User: The target, a bacterial protein containing a DUF7448 domain, is: MTDSKIADVTPINKLDCFIGKTFVSIEGMTPESKEITFTCSDGSVYKMDHYQDCCECVYLESIVGDVEDLINTPILDATESSSTDTPPHFSHKYEPESQTWTFYKFRTLKGYVDLRWFGESNGYYSESVNVELIKSQNPLLPHEK
The starting minibinder is: QSHRNLTPEQRAEQRAYWSEPLRDNVRDYRAVMASPDRGSPEGQADLAKYASHIRFLIRQIAQ

Predicted structure:
Amino acid sequence: MTDSKIADVTPINKLDCFIGKTFVSIEGMTPESKEITFTCSDGSVYKMDHYQDCCECVYLESIVGDVEDLINTPILDATESSSTDTPPHFSHKYEPESQTWTFYKFRTLKGYVDLRWFGESNGYYSESVNVELIKSQNPLLPHEK
Amino acid sequence: QSHRNLTPEQRAEQRAYWSEPLRDNVRDYRAVMASPDRGSPEGQADLAKYASHIRFLIRQIAQ
Repeated sequence: MTDSKIADVTPINKLDCFIGKTFVSIEGMTPESKEITFTCSDGSVYKMDHYQDCCECVYLESIVGDVEDLINTPILDATESSSTDTPPHFSHKYEPESQTWTFYKFRTLKGYVDLRWFGESNGYYSESVNVELIKSQNPLLPHEK
Repeated sequence: QSHRNLTPEQRAEQRAYWSEPLRDNVRDYRAVMASPDRGSPEGQADLAKYASHIRFLIRQIAQ
């Protein structure tokens, strides 16, 4: 009999869009934020957020590492994963009807930065985090070859 | 306690934010209740959905 832990785990996904990018600024990378904006040296801009519908609450719950380690150095690795299990040592005041935790792990030569997003809903809506390109790169600026 | 650490001003903003969809869902619930189709499978499914929305939204406001 398969237990629920297998069904609650998603694969680790690479965020290829970030690999080799150099962030010149990051706005909104603080706990409680609902949106993070990444501005890259090649002029591209990315947004990490949730597409809000009715009845879900999705936000950046915690950060481990130094955000400055992501600035002005190429991203060497960037991954996304998720789980419906409450993380170790986290205590809910009330048990959510439905939850999804989304994890982003960034690596540069300066260090590692881990983002943890929390999403809850009434079970009818997505609790996911999206990464989207909102401004295309400028071909006259430096970019990953 | 809630894991969120919001200031009183941030809590007021959250209450205002959630109040708009709450009003919309109450309106829509009442419209189905007044409809001749409320007893249909589709009407009953809509009522259940709107009731679920309203419960979630009230919890967000009450936090």
Where do they meet?

Advisor: The binder's second helix lies across target C54, C55 and E56 and the stretch from E120 to Y125, while its N-terminal loop reaches target E32 and Y59. All structures and binding effects here are computed predictions, not measurements.

User: What happens with Q1->I and Q60->K in the binder?

Advisor: The pair ranks better and is carried forward. In helix 2, Q60 only grazes target C57 and E120, whereas the positive K60 forms a salt bridge with E120. At the N-terminus, I1 has no lasting contact, and nearby R4 loses its bridge to target E32. The lysine is the likelier contributor, though neither change is tested alone.

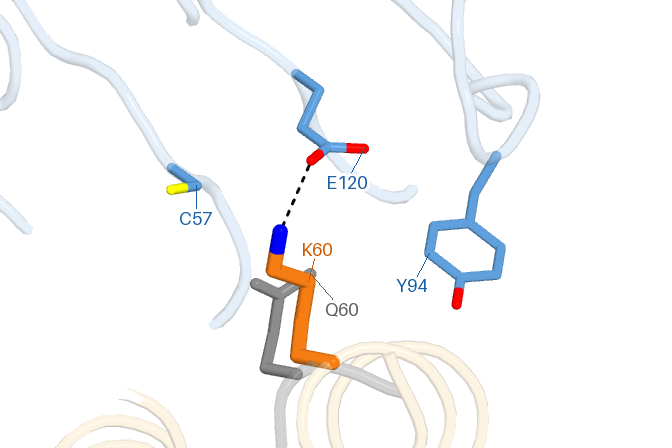
Q60->K near target C57, Y94 and E120, with the old side chain gray, the new one orange and target residues blue. Here and below, any dashes link polar atoms that lie close in one sampled model; the description keeps to bonds found in a majority of the models.

User: What about L57->F with Q63->N?

Advisor: Computed binding goes down, so both are dropped. F57 adds target C54 to leucine's contact with C55, and terminal N63 still touches target Y94. However, helix 2 loses contacts with target Y124 and Y125, perhaps because the bulkier ring shifts it.

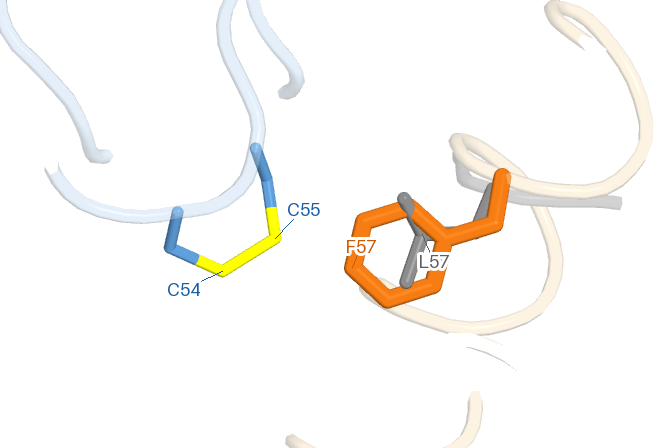
L57->F beside target C54 and C55.

User: And R59->G, in helix 2?

Advisor: The ranking is about level, and R59 stays. Glycine gives up the salt bridge to target E97, while binder R4 regains its bridge to target E32. Either these offset each other or the E97 bridge matters little.

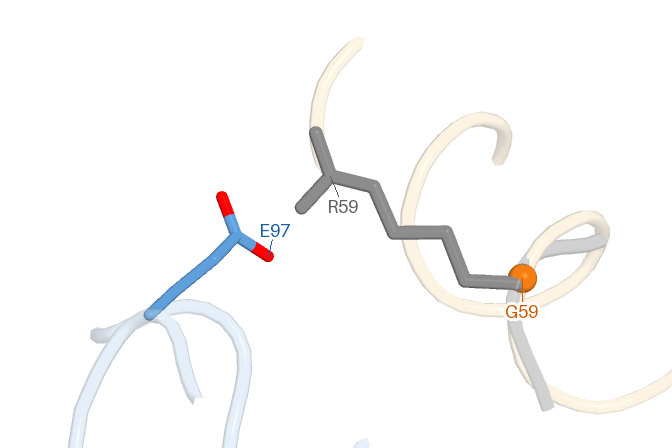
R59->G near target E97.

User: How does F56->W fare?

Advisor: It outperforms in silico and joins the best design so far. In helix 2, phenylalanine rests against target C55, E56, S121 and N122. Tryptophan keeps these and reaches E97 and E120, suggesting that its larger ring covers this surface more fully.

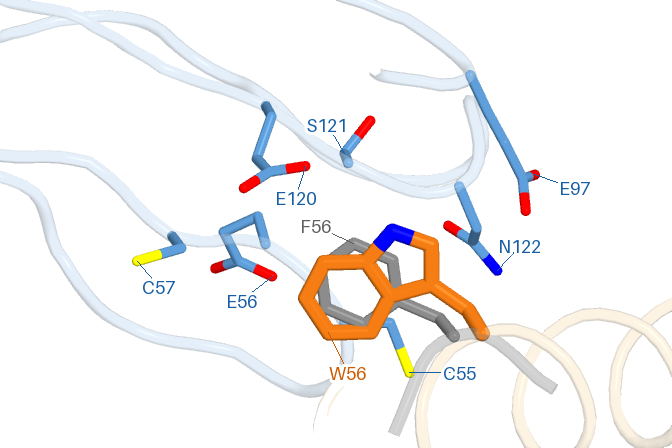
F56->W among target C55, E56, E97, E120, S121 and N122.

User: What does I1->F do?

Advisor: The calculation has no real preference, so I1 remains. In the best design so far it touches target E32, while phenylalanine finds no stable partner. That contact seems dispensable.

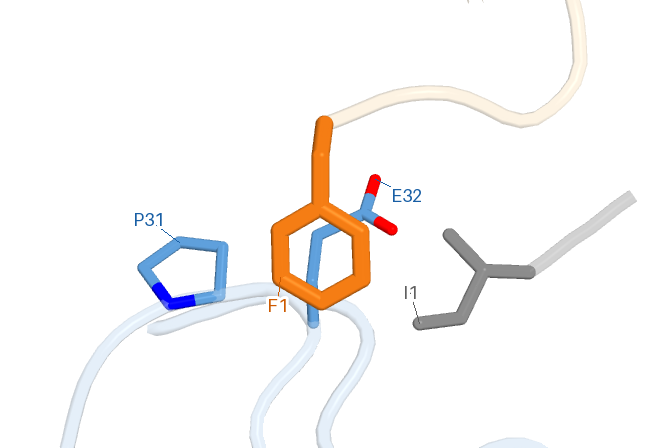
I1->F near target P31 and E32, with the old binder laid onto the new pose.

User: And W56->L?

Advisor: It ranks far lower and is discarded. Tryptophan spans the target from C55 to N122, but with leucine the binder cannot be placed reliably. A smaller, nonaromatic side chain probably leaves too much of that surface uncovered.

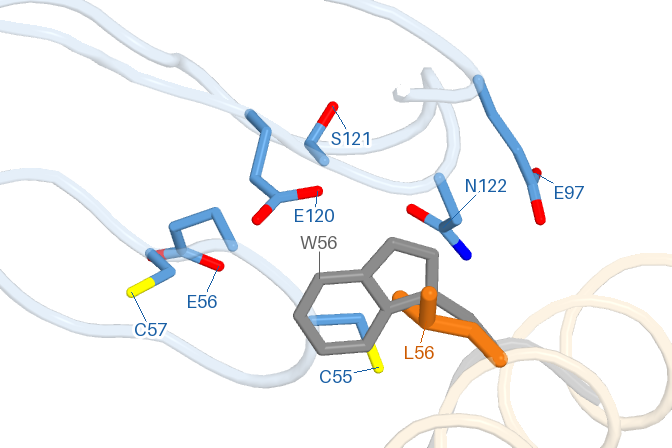
W56->L laid onto the earlier design's pose, near target C55, E56, E120 and N122.

User: What about P21->L, in helix 1?

Advisor: Computed binding hardly moves, and proline stays. Leucine reaches target C54, which proline does not steadily touch, and the N-terminal loop gains contacts, but binder K60 slips off target C57. Added contact need not bring a predicted gain.

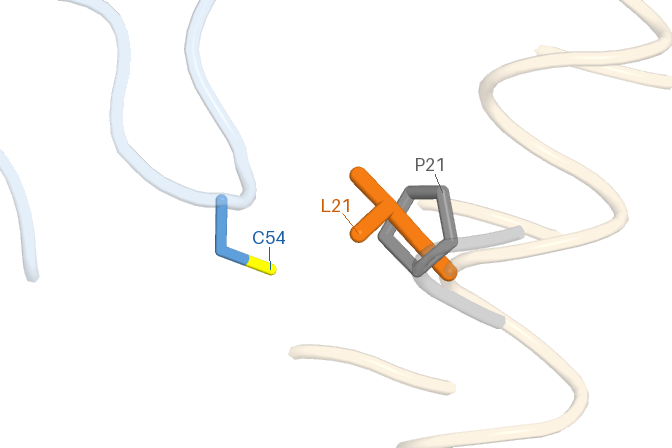
P21->L beside target C54.

User: How does N5->D compare?

Advisor: It ranks about the same and is not kept. This loop asparagine merely brushes target K93, and aspartate, despite its complementary charge, forms no lasting contact.

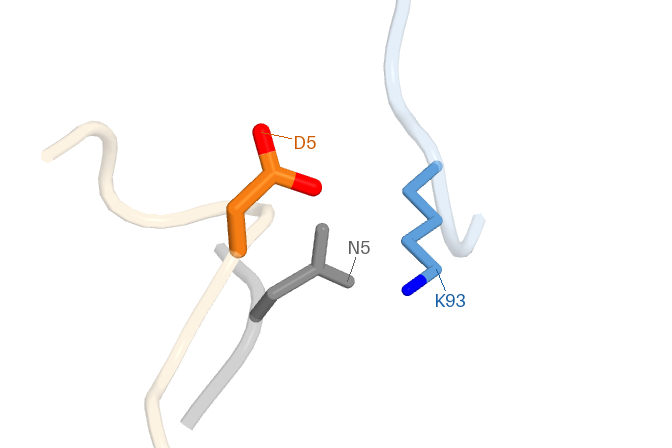
N5->D near target K93.

User: What comes of K49->R with H53->N, both in helix 2?

Advisor: The variant ranks far better and becomes the best design so far. R49 leans on target Y124 as lysine does. N53 keeps histidine's contacts with target C54, C55 and Y125, including the hydrogen bond to Y125, and adds a hydrogen bond to N122. Its compact amide may suit the spacing of those partners, although this variant cannot separate the changes.

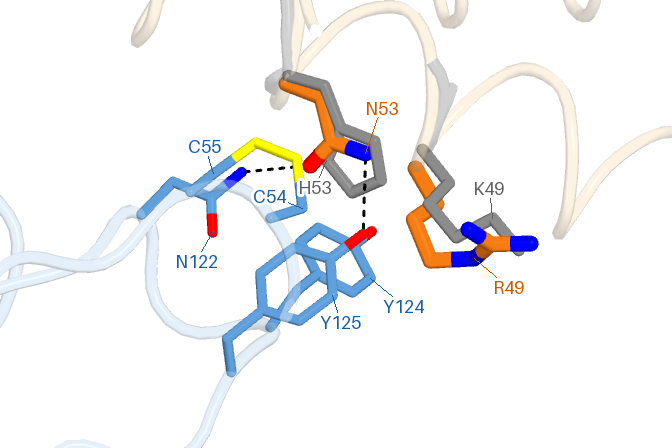
H53->N and K49->R against target C54, C55, N122, Y124 and Y125.

User: And N53->T with Q63->E?

Advisor: The calculation disfavors them, and neither is kept. Threonine still bonds to target N122 but loses the Y125 hydrogen bond and the C54 contact. E63 stays against target Y94 while bringing a negative charge close to target E120. Either could be responsible.

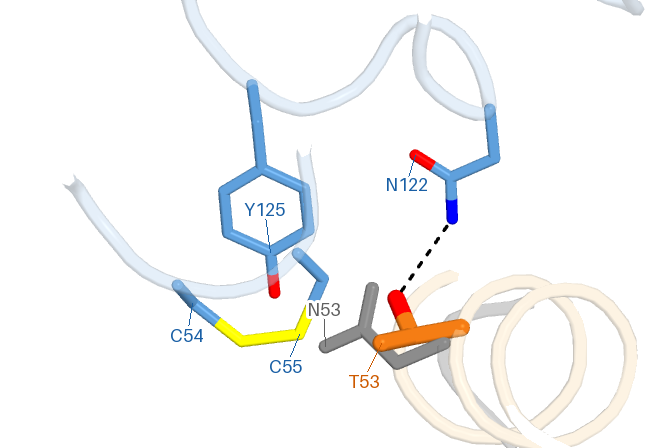
N53->T near target C54, C55, N122 and Y125.

User: What does W18->Y do in helix 1?

Advisor: The result is roughly a tie, so W18 stays. Tryptophan skims target Q52, C54 and E56. Tyrosine hydrogen-bonds to the E56 backbone, and binder Y17 meets target Q52, but these contacts bring no clear predicted benefit.

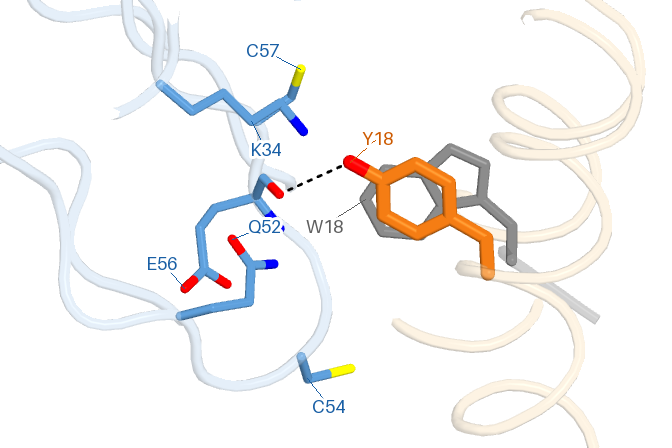
W18->Y near target Q52, C54 and E56.

User: What about N53->Y with R59->L?

Advisor: They underperform badly in silico and are dropped. No dependable complex emerges to compare with N53's hydrogen bonds or R59's links to target E97 and the E95 backbone. Since glycine is tolerated at 59 in an earlier design, crowding by tyrosine at 53 is the likelier cause.

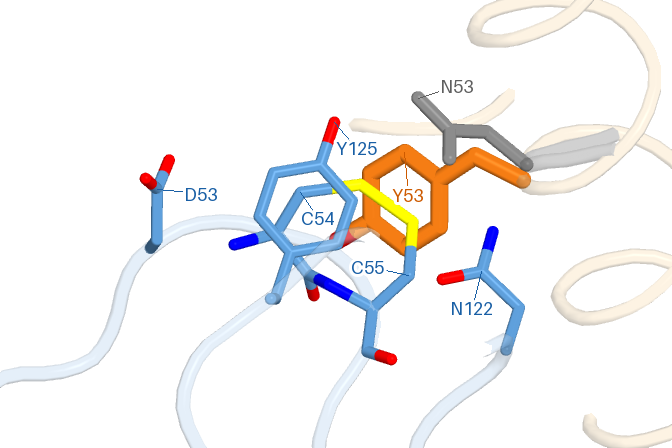
N53->Y laid onto the earlier design's pose, near target C54, C55, N122 and Y125.

User: How do R4->D and S52->Y fare?

Advisor: Computed binding falls sharply, so both are set aside. In the loop, D4 settles against target K93, which arginine only grazes. In helix 2, Y52 still touches target Y124 but loses serine's hydrogen bond to N122. That loss and the added bulk may outweigh a new bridge from binder R55 to target E97, though the change at 52 is not isolated.

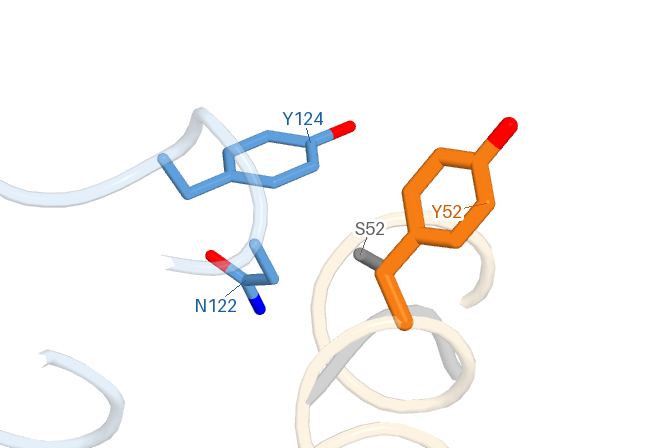
S52->Y beside target N122 and Y124.

User: And H3->T with R4->F?

Advisor: The ranking barely shifts, and neither is adopted. T3 gives up histidine's hydrogen bond and contact with target Y59, only brushing E32, while F4 lies more firmly against target K93 than arginine does. This loop appears tolerant.

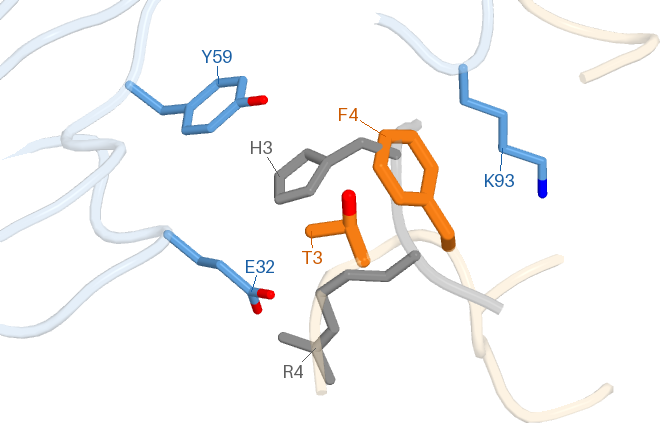
H3->T and R4->F near target E32, Y59 and K93.

User: What happens with A48->L and N53->Q?

Advisor: This variant ranks lower and is left behind. In helix 2, position 48 only skims target Y124 either way. Q53 keeps the contacts with target C54, C55 and Y125 but loses the hydrogen bond to N122. Its extra carbon may misplace the amide, though L48 could also contribute.

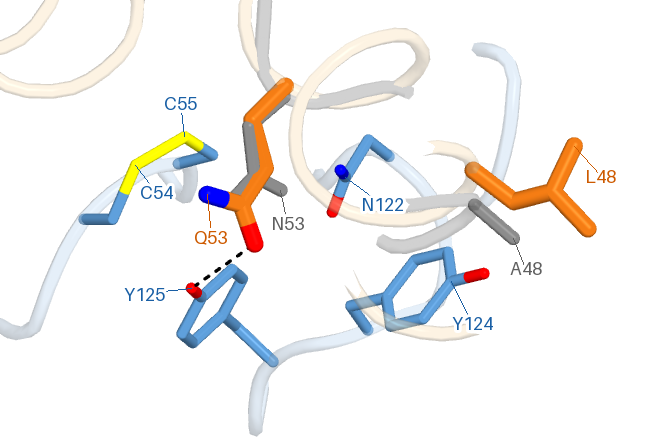
N53->Q and A48->L near target C54, C55, N122, Y124 and Y125.

User: What about H3->I with W56->L?

Advisor: The pair is strongly disfavored by the calculation and is not kept. I3 loses target Y59. L56 holds target C55, S121 and N122 but not E56 or E120, and binder R59 loses its salt bridge. Given the large predicted drop with W56->L alone, leucine probably explains most of this.

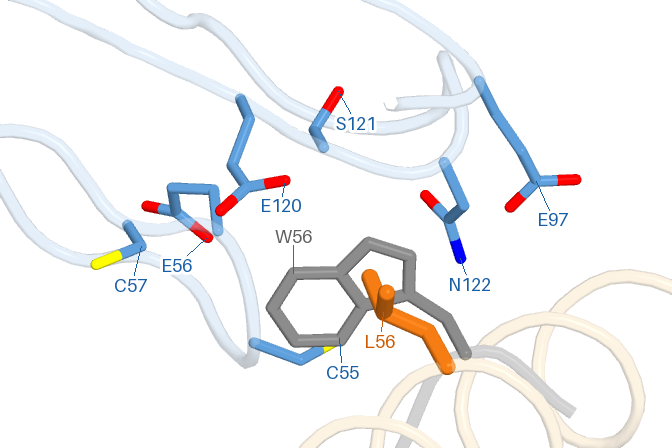
W56->L among target C55, E56, E120, S121 and N122.

User: And R49->K?

Advisor: It ranks about equally, so R49 remains. Both long, positive side chains rest on target Y124, and lysine also touches Y125. Because this undoes half of the earlier pair, it points to H53->N as the source of that large predicted gain.

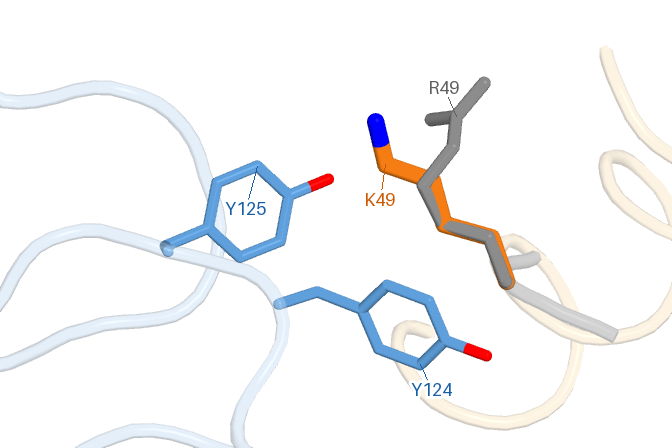
R49->K beside target Y124 and Y125.

User: How does N53->D compare?

Advisor: Computed binding is essentially unchanged, and N53 stays. Aspartate has nearly the same shape, and keeps the contacts with target C54 and C55 and the hydrogen bonds to N122 and Y125. Geometry seems to matter more than charge here.

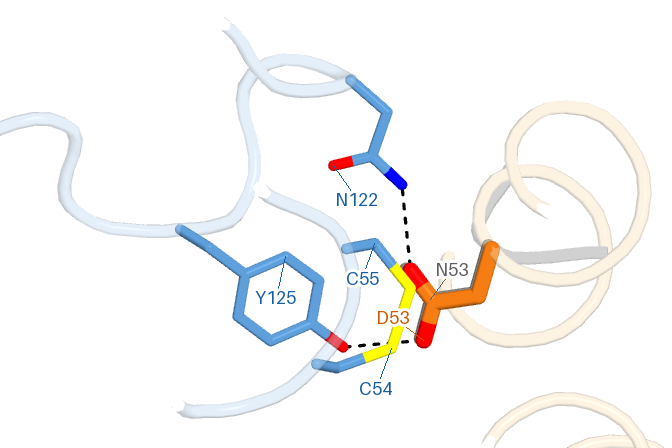
N53->D among target C54, C55, N122 and Y125.

User: Which design is best overall?

Advisor: The one carrying Q1->I, K49->R, H53->N, F56->W and Q60->K, which ranks far better than the start and has a confidently predicted interface.
Its sequence is: ISHRNLTPEQRAEQRAYWSEPLRDNVRDYRAVMASPDRGSPEGQADLARYASNIRWLIRKIAQ

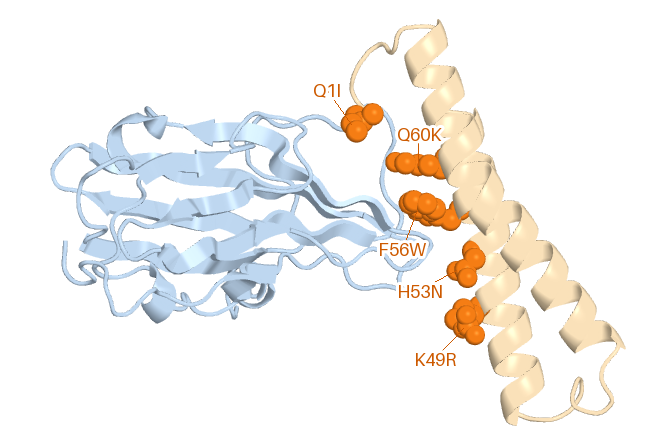
The whole final complex, with the target pale blue, the binder pale orange and side chains that differ from the start as orange spheres.

User: What does this target want from a binder?

Advisor: The predictions favor an interface carried by helix 2, especially binder positions 53 and 56. At 56 they favor a large aromatic, preferably tryptophan, spanning target C55, E56 and E120 to N122. At 53 they favor asparagine or aspartate, short polar side chains that hydrogen-bond to both target N122 and Y125.

With less certainty, since the evidence comes from paired changes, they favor serine at 52 bonding to target N122, leucine at 57 against target C55, and lysine at 60 pairing with target E120. Position 49 accepts arginine or lysine, while the changes tried in helix 1 and the N-terminal loop seem to matter little.

The clearest thing to avoid is leucine at 56. Variants with tyrosine at 52 or 53, threonine or glutamine at 53, phenylalanine at 57, or glutamate at 63 also rank lower, though always alongside another change.